Interviewer: This site mixes exposed hydrophobic side chains with acidic groups and bare loop backbone, so a binder has to cover nonpolar surface while satisfying the polar atoms beside it. What are we starting with?

The target, a dual specificity protein phosphatase from Gammaproteobacteria: MDFVTDRLALGNAADAAGPPAAVTALLCVAAELDAPPAGLRFHKVPIIDFRPIPAPLLAEAVDWIEAQGPAERVLVYCNAGVGRSTSVVVAHLCVAQGMGFGQAVEFVARRRPHMSILPGLLTAIDRVRASRQR

The starting minibinder, 92 residues long: DDEDDAGLSPRGRRVRRAARRAGLGEDEQDQLALVADEDEDVIDRPAVRRAMSRIARDWGFSSARALRRFLARQARRARRQYRRLRRARRAQ

Predicted complex (target, then binder):
Amino acid sequence: MDFVTDRLALGNAADAAGPPAAVTALLCVAAELDAPPAGLRFHKVPIIDFRPIPAPLLAEAVDWIEAQGPAERVLVYCNAGVGRSTSVVVAHLCVAQGMGFGQAVEFVARRRPHMSILPGLLTAIDRVRASRQR
Amino acid sequence: DDEDDAGLSPRGRRVRRAARRAGLGEDEQDQLALVADEDEDVIDRPAVRRAMSRIARDWGFSSARALRRFLARQARRARRQYRRLRRARRAQ
């Protein structure tokens, strides 16, 4: 598990099953994973690995992270923690915090070196941005 | 897929195919291919470097080197996924 900001962490399924005390909320972004044991604030966005993320699902994930209060520390996770969770966090940095796509990718990669992203992520981010600017 | 290559130079088509193999989406493939197509002088290393720098700037990467590292990560992930799928099919 790696914190990418003070309030946002990336991890795998094992991290979500036994999160450190600092984590207050869980966002599952893996379609195949079940909810971990009860006790923390929880949301699931069912993203399929190695496939493009539909813009509505990406928006749902970004919106949920943004809706958590400033005291919450969210763990965003998928099975391995290097594709879907990293894609969602890159999208959050772009959409909610105004980073450029490459800037966000580099920011996450410095903190989680084995990260990658799902195909079509830049296009999905641009669609989410456009839907918010109405 | 060959319909998407219409009007591109050999360099543009090569860059599109590389981007597709790296697992980038169609829009990213198109953007890389069109920028590479504008720099058709294949033997001019400064021109290739300038094209990569333009793409890096357009996408918000700090440098062309940073863009190349990103593309390499995507290609490794795509290759690992391909090998995994082939192994799973053989086991069936």

Designer: The structures are predictions, and every verdict on binding is computed from their interfaces, not measured. The binder's Trp59, Phe61 and Phe70 gather around the target's Phe101, while its Ser62 hydrogen-bonds to the target's Glu106. Its fifth helix runs on toward the target's Phe50. Each round makes replacements in the parent, the best binder so far.

Interviewer: What happens with Gln31Glu, Phe61His and Arg77Gln?

Designer: They are computed to be highly unfavorable, leaving no reliable pose. Phe61 had covered the target's Phe101, Gly102, Val105 and Glu106, and Arg77 had formed a salt bridge with its Asp49. Losing either could matter; Gln31 had no steady contact.

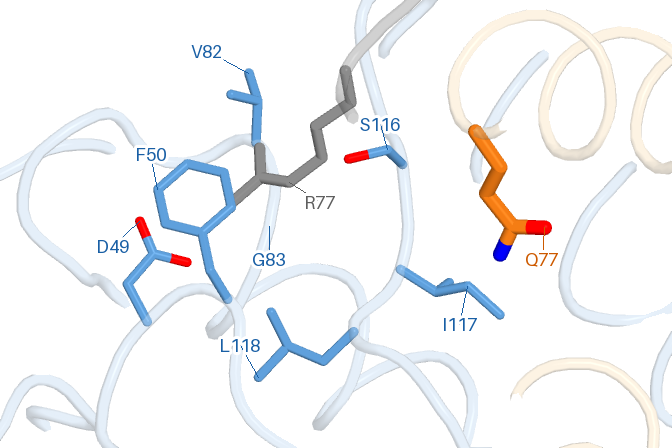
Arg77Gln laid onto the earlier pose near target Asp49 and Phe50, with the old side chain gray, the new orange and target residues blue. In every panel, a dashed line is a polar contact in that particular model; the description keeps to bonds found in a majority of the models.

Interviewer: And Leu24Tyr with Arg77Tyr?

Designer: The pair is predicted to boost binding and becomes the parent. Loop residue 24, previously unengaged, reaches the target's Pro119. In the fifth helix, Tyr77 trades the salt bridge for a hydrogen bond to target Asp49, keeps Phe50 and Ser116, and adds Leu118. A ring with a hydroxyl tip plausibly suits that mixed surface.

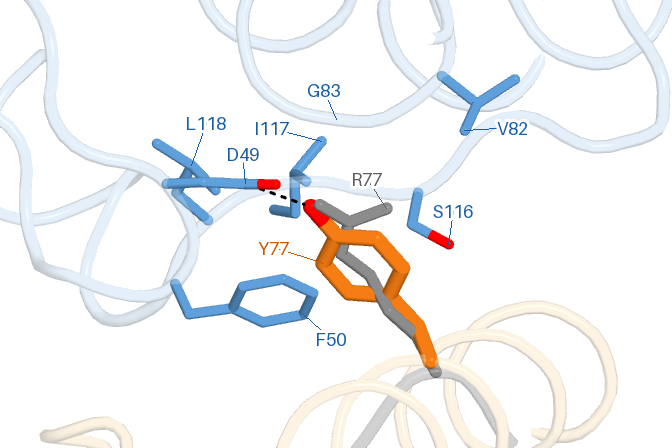
Arg77Tyr among target Asp49, Phe50, Ser116 and Leu118.

Interviewer: What about Tyr77Arg and Ala78Phe?

Designer: The calculation disfavors them. Phe78 reaches the target's Phe50, but Arg77 turns toward its Val82, giving up Asp49, Phe50 and Leu118. That loss may outweigh the new contact.

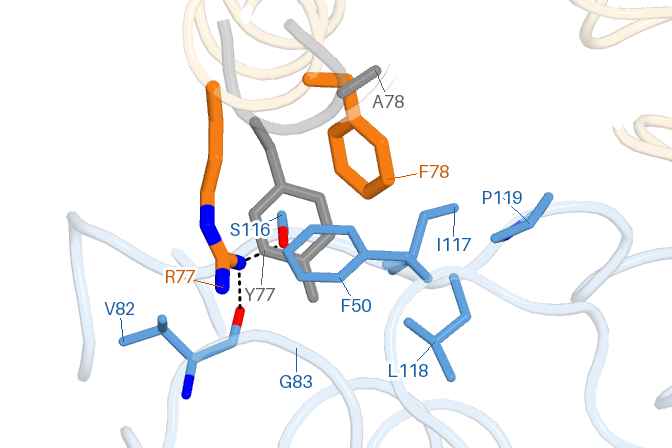
Tyr77Arg and Ala78Phe near target Phe50, Val82 and Ser116.

Interviewer: Phe61Trp and Gln81His?

Designer: Together they are predicted to diminish binding. The bulkier Trp61 loses the target's Phe101, while His81 meets its Phe50 as glutamine did. Poorer fit in the binder's loop is a possible cause.

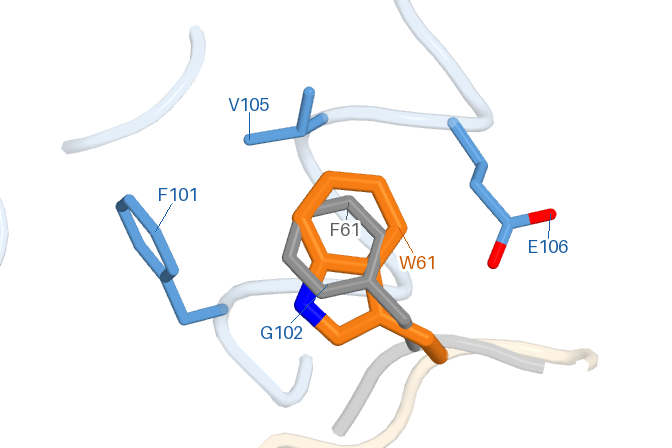
Phe61Trp beside target Phe101, Gly102, Val105 and Glu106.

Interviewer: How do Tyr24Phe and Ser62Gln fare?

Designer: They are computed to be unfavorable. The pose shifts, Phe24 leaves the target's Pro119, and Gln62 loses serine's hydrogen bonds to its Glu106. A short side chain may be needed to hold this loop against the carboxylate.

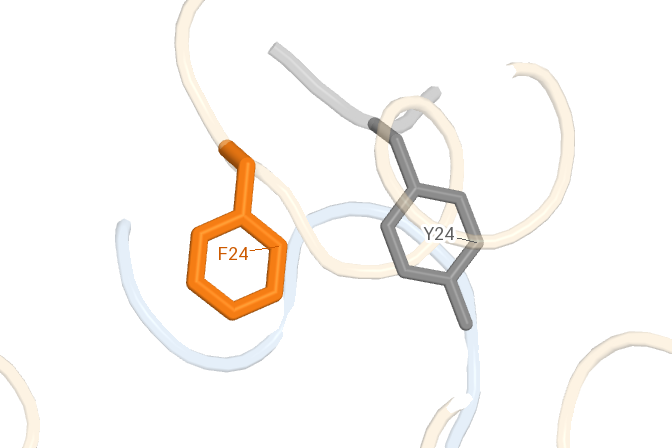
Tyr24Phe, with the old binder laid onto the new pose and no target residue near enough to draw.

Interviewer: Arg73Leu with Gln81Arg?

Designer: This combination is disfavored by the calculation. Arg73 had hydrogen-bonded to the backbone of target Pro113 and Met115; leucine, lacking side-chain donors, only grazes them. Arg81 keeps the contact with target Phe50.

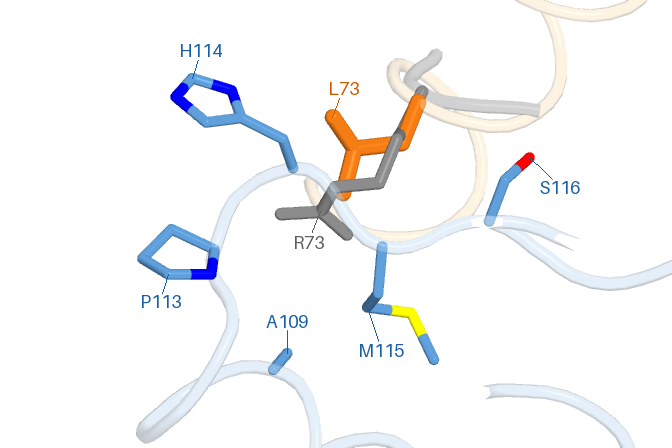
Arg73Leu facing target Pro113, Met115 and Ser116.

Interviewer: What comes of Ala22Gln, Gly23Asp and Tyr24Phe?

Designer: They are predicted to boost binding greatly, and all are carried forward. Positions 22 and 23, where the first helix ends, had only brushed the target. Now Gln22 lies against its Ile117 and Pro119 and hydrogen-bonds to its Leu118 backbone, while Asp23 bonds to its Thr123. The binder's Arg21 gains a backbone bond with target Gly120. These polar links probably outweigh Phe24 leaving Pro119.

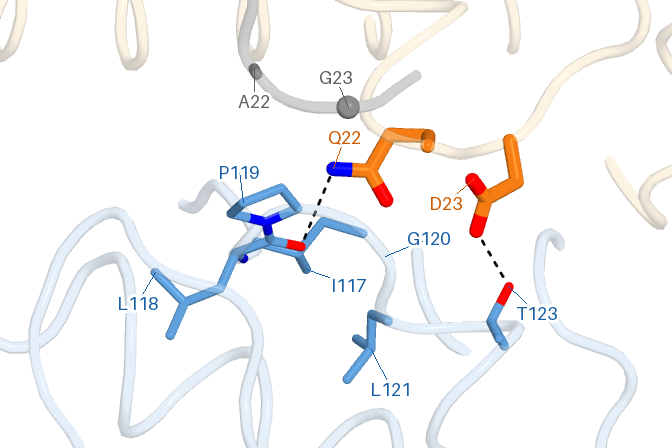
Ala22Gln and Gly23Asp near target Leu118, Pro119 and Thr123, with the old binder laid onto the new pose.

Interviewer: Next, Phe61Trp, Tyr77Arg and Arg84Trp?

Designer: The calculation strongly disfavors them and finds no dependable pose. Tyr77 had linked the target's Asp49, Phe50 and Leu118, and Arg84 had touched its Phe50. Trp61 and Arg77 each appeared in earlier setbacks, but blame cannot be divided.

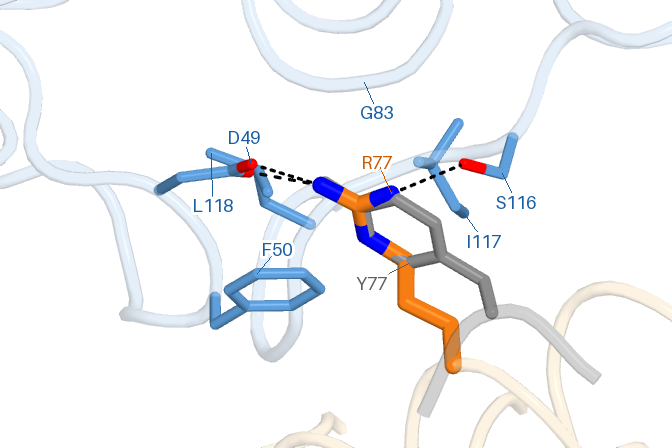
Tyr77Arg near target Asp49, Phe50 and Leu118.

Interviewer: Gln22Val, Ser62Gln and Arg84Tyr?

Designer: These are computed to be very unfavorable, with the placement again uncertain. Valine cannot make glutamine's bond to the target's Leu118 backbone, and the serine that held its Glu106 is gone, so two separate anchors may be weakened.

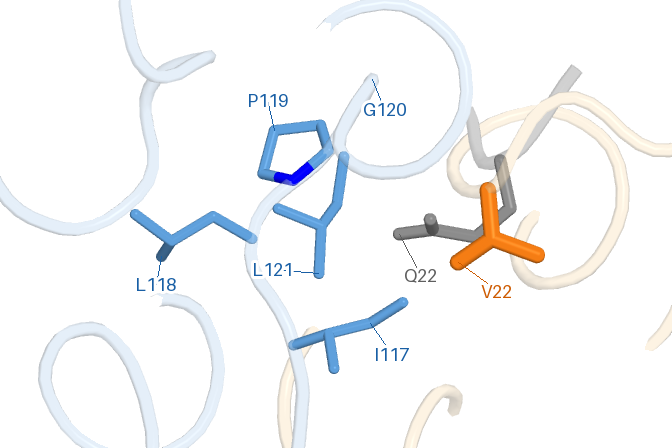
Gln22Val beside target Ile117, Leu118 and Pro119.

Interviewer: What do Asp2Glu and Asp23Gly do?

Designer: They are predicted to diminish binding sharply. Position 2 has no steady contact either way, whereas Gly23 forfeits the hydrogen bond to target Thr123. The binder's Gln74 also loses its bond to target Ser116. Removing Asp23 is the likelier cause.

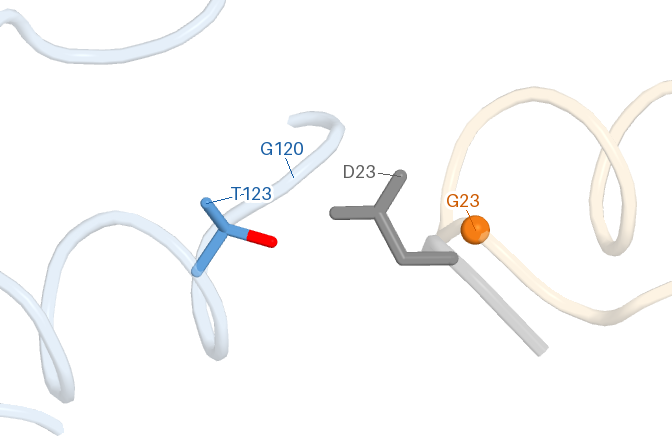
Asp23Gly near target Gly120 and Thr123.

Interviewer: Phe24Tyr and Gly60Asp?

Designer: The pair is computed to be unfavorable. Tyr24 regains the target's Pro119, and Asp60 adds its Gly100 while keeping a backbone bond to its Gln103. However, the binder's Arg21 and Gln22 lose their bonds to the target's backbone, which may matter more.

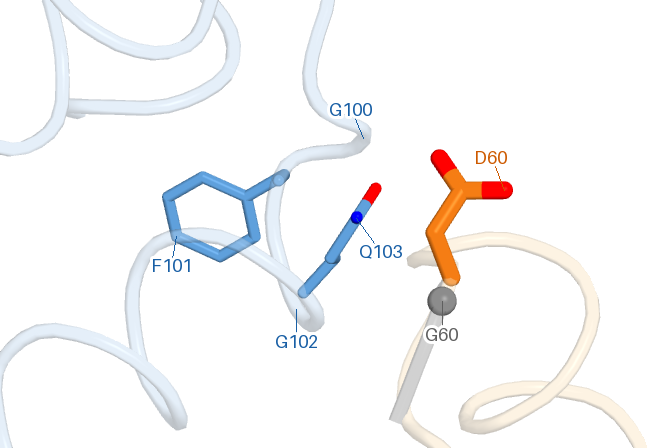
Gly60Asp beside target Gly100 and Gln103.

Interviewer: And Arg21Leu, Gln74Arg and Gln81Trp?

Designer: The calculation disfavors this set. Leu21 loses the backbone bond with target Gly120, and Arg74 keeps its bond to target Ile117 but drops Ser116. Trp81 meets target Phe50 as before, so the lost hydrogen bonds are the more plausible explanation.

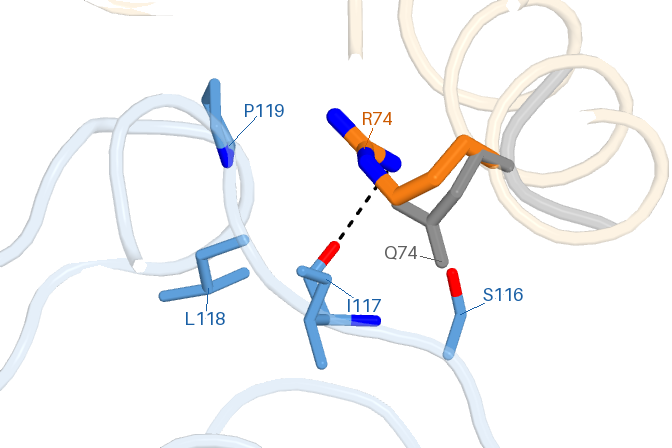
Gln74Arg near target Ser116 and Ile117.

Interviewer: What about Gly25Asp with Ala78Phe?

Designer: They are favored by the calculation and form the new parent. Asp25 makes no steady contact, but Phe78 spans the target's Phe50 and Pro119, nonpolar surface that alanine did not reach. The ring probably supplies the gain, this time with Tyr77 beside it, although Asp25 could act indirectly.

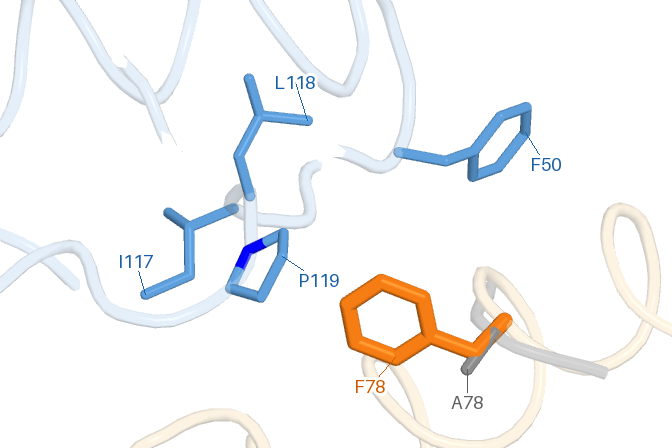
Ala78Phe with target Phe50 and Pro119.

Interviewer: Phe61Tyr and Phe78Met?

Designer: A large loss of binding is predicted. Tyr61 keeps the same target neighbors, but Met78 holds neither Phe50 nor Pro119. The pose shifts, and the binder's Arg21 and Gln22 lose their bonds to the target's backbone. Flexible methionine may be a poor substitute for a flat ring.

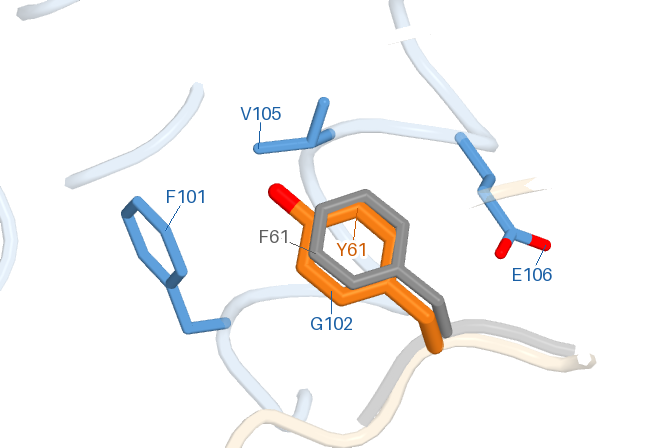
Phe61Tyr near target Gly102, Val105 and Glu106.

Interviewer: How about Arg21Glu and Gln74Val?

Designer: They are computed to be strongly unfavorable. Glu21 retains the link to target Gly120 but loses arginine's hydrogen bond to the Phe50 backbone. Val74 scarcely reaches target Ser116 and Ile117, and the bond to Ile117 disappears. Both replacements remove side-chain donors, which this exposed backbone seems to need.

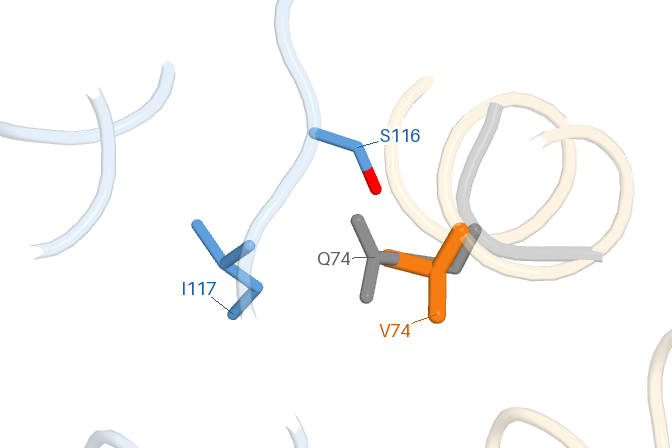
Gln74Val facing target Ser116 and Ile117.

Interviewer: Gly60Lys and Arg84Glu?

Designer: Predicted binding is essentially unchanged, so the parent stays. Lys60 keeps the backbone bond to target Gln103 and adds Gly100. Glu84 settles against target Phe50, while the binder's Phe78 leaves it. Gains and losses may cancel.

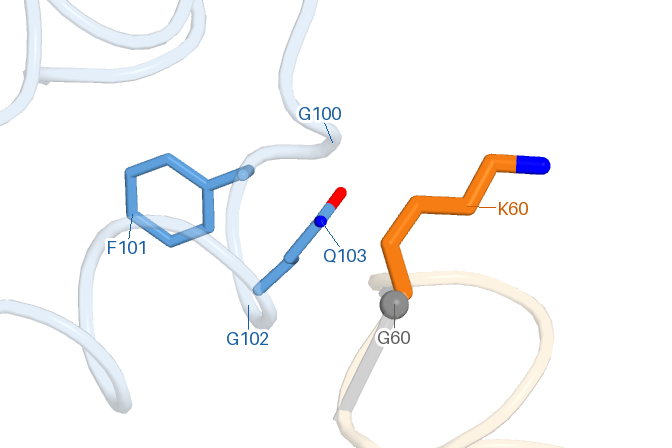
Gly60Lys beside target Gly100 and Gln103.

Interviewer: And Arg21Ser, Arg73Asn and Arg76Glu?

Designer: They are predicted to diminish binding. Ser21 touches the target's Pro119 but gives up the Phe50 bond. Asn73 bonds to the target's Pro113 backbone but loses Met115. Position 76 has no steady contact either way. Arginine's reach may be what is missing at 21 and 73.

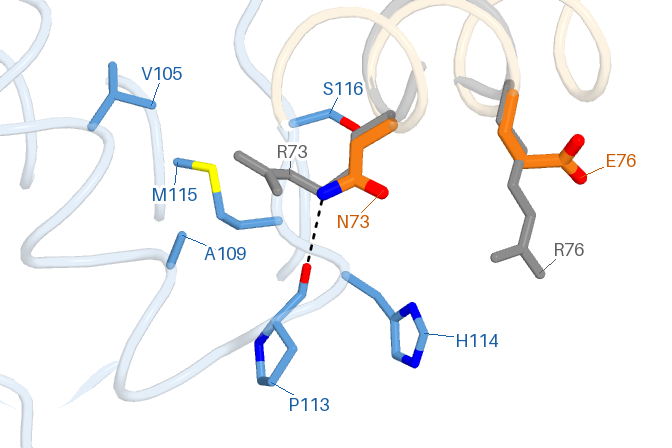
Arg73Asn and Arg76Glu near target Pro113, Met115 and Ser116.

Interviewer: Which design comes out best overall?

Designer: The parent formed by Gly25Asp and Ala78Phe, which also carries Gln22, Asp23, Phe24 and Tyr77. It is predicted to bind far better than the start, with a confidently modelled interface.

Its sequence: DDEDDAGLSPRGRRVRRAARRQDFDEDEQDQLALVADEDEDVIDRPAVRRAMSRIARDWGFSSARALRRFLARQARYFRRQYRRLRRARRAQ

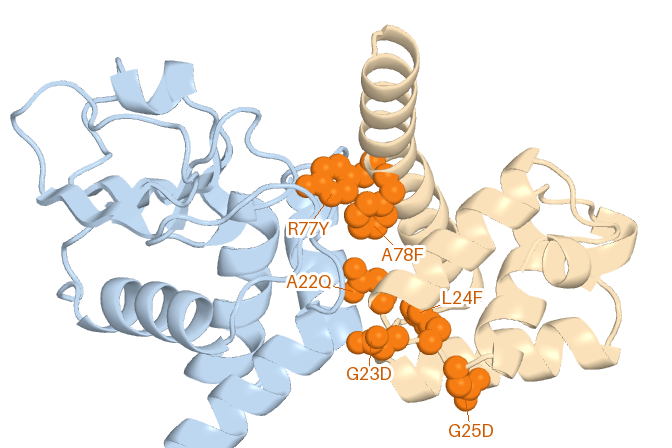
The final complex, target pale blue and binder pale orange, with side chains that differ from the start as orange spheres.

Interviewer: So what does this target want from a binder?

Designer: The predictions favor aromatic cover supported by well-placed hydrogen bonds. On the binder, Trp59, Phe61 and Phe70 cover the target's patch around Phe101 and Val105, with small, polar Ser62 holding its Glu106. Tyr77 offers a hydroxyl to target Asp49 and a ring to Phe50 and Leu118, while Phe78 bridges Phe50 and Pro119. Long donor side chains, the binder's Arg21, Gln22, Arg73 and Gln74, meet exposed target backbone, and its Asp23 pairs with target Thr123.

The calculations argue against shortening those donors or making them nonpolar, removing Asp23, enlarging Ser62, or exchanging the rings at 61, 77 and 78. Since replacements always came in groups, each single-position preference remains an inference.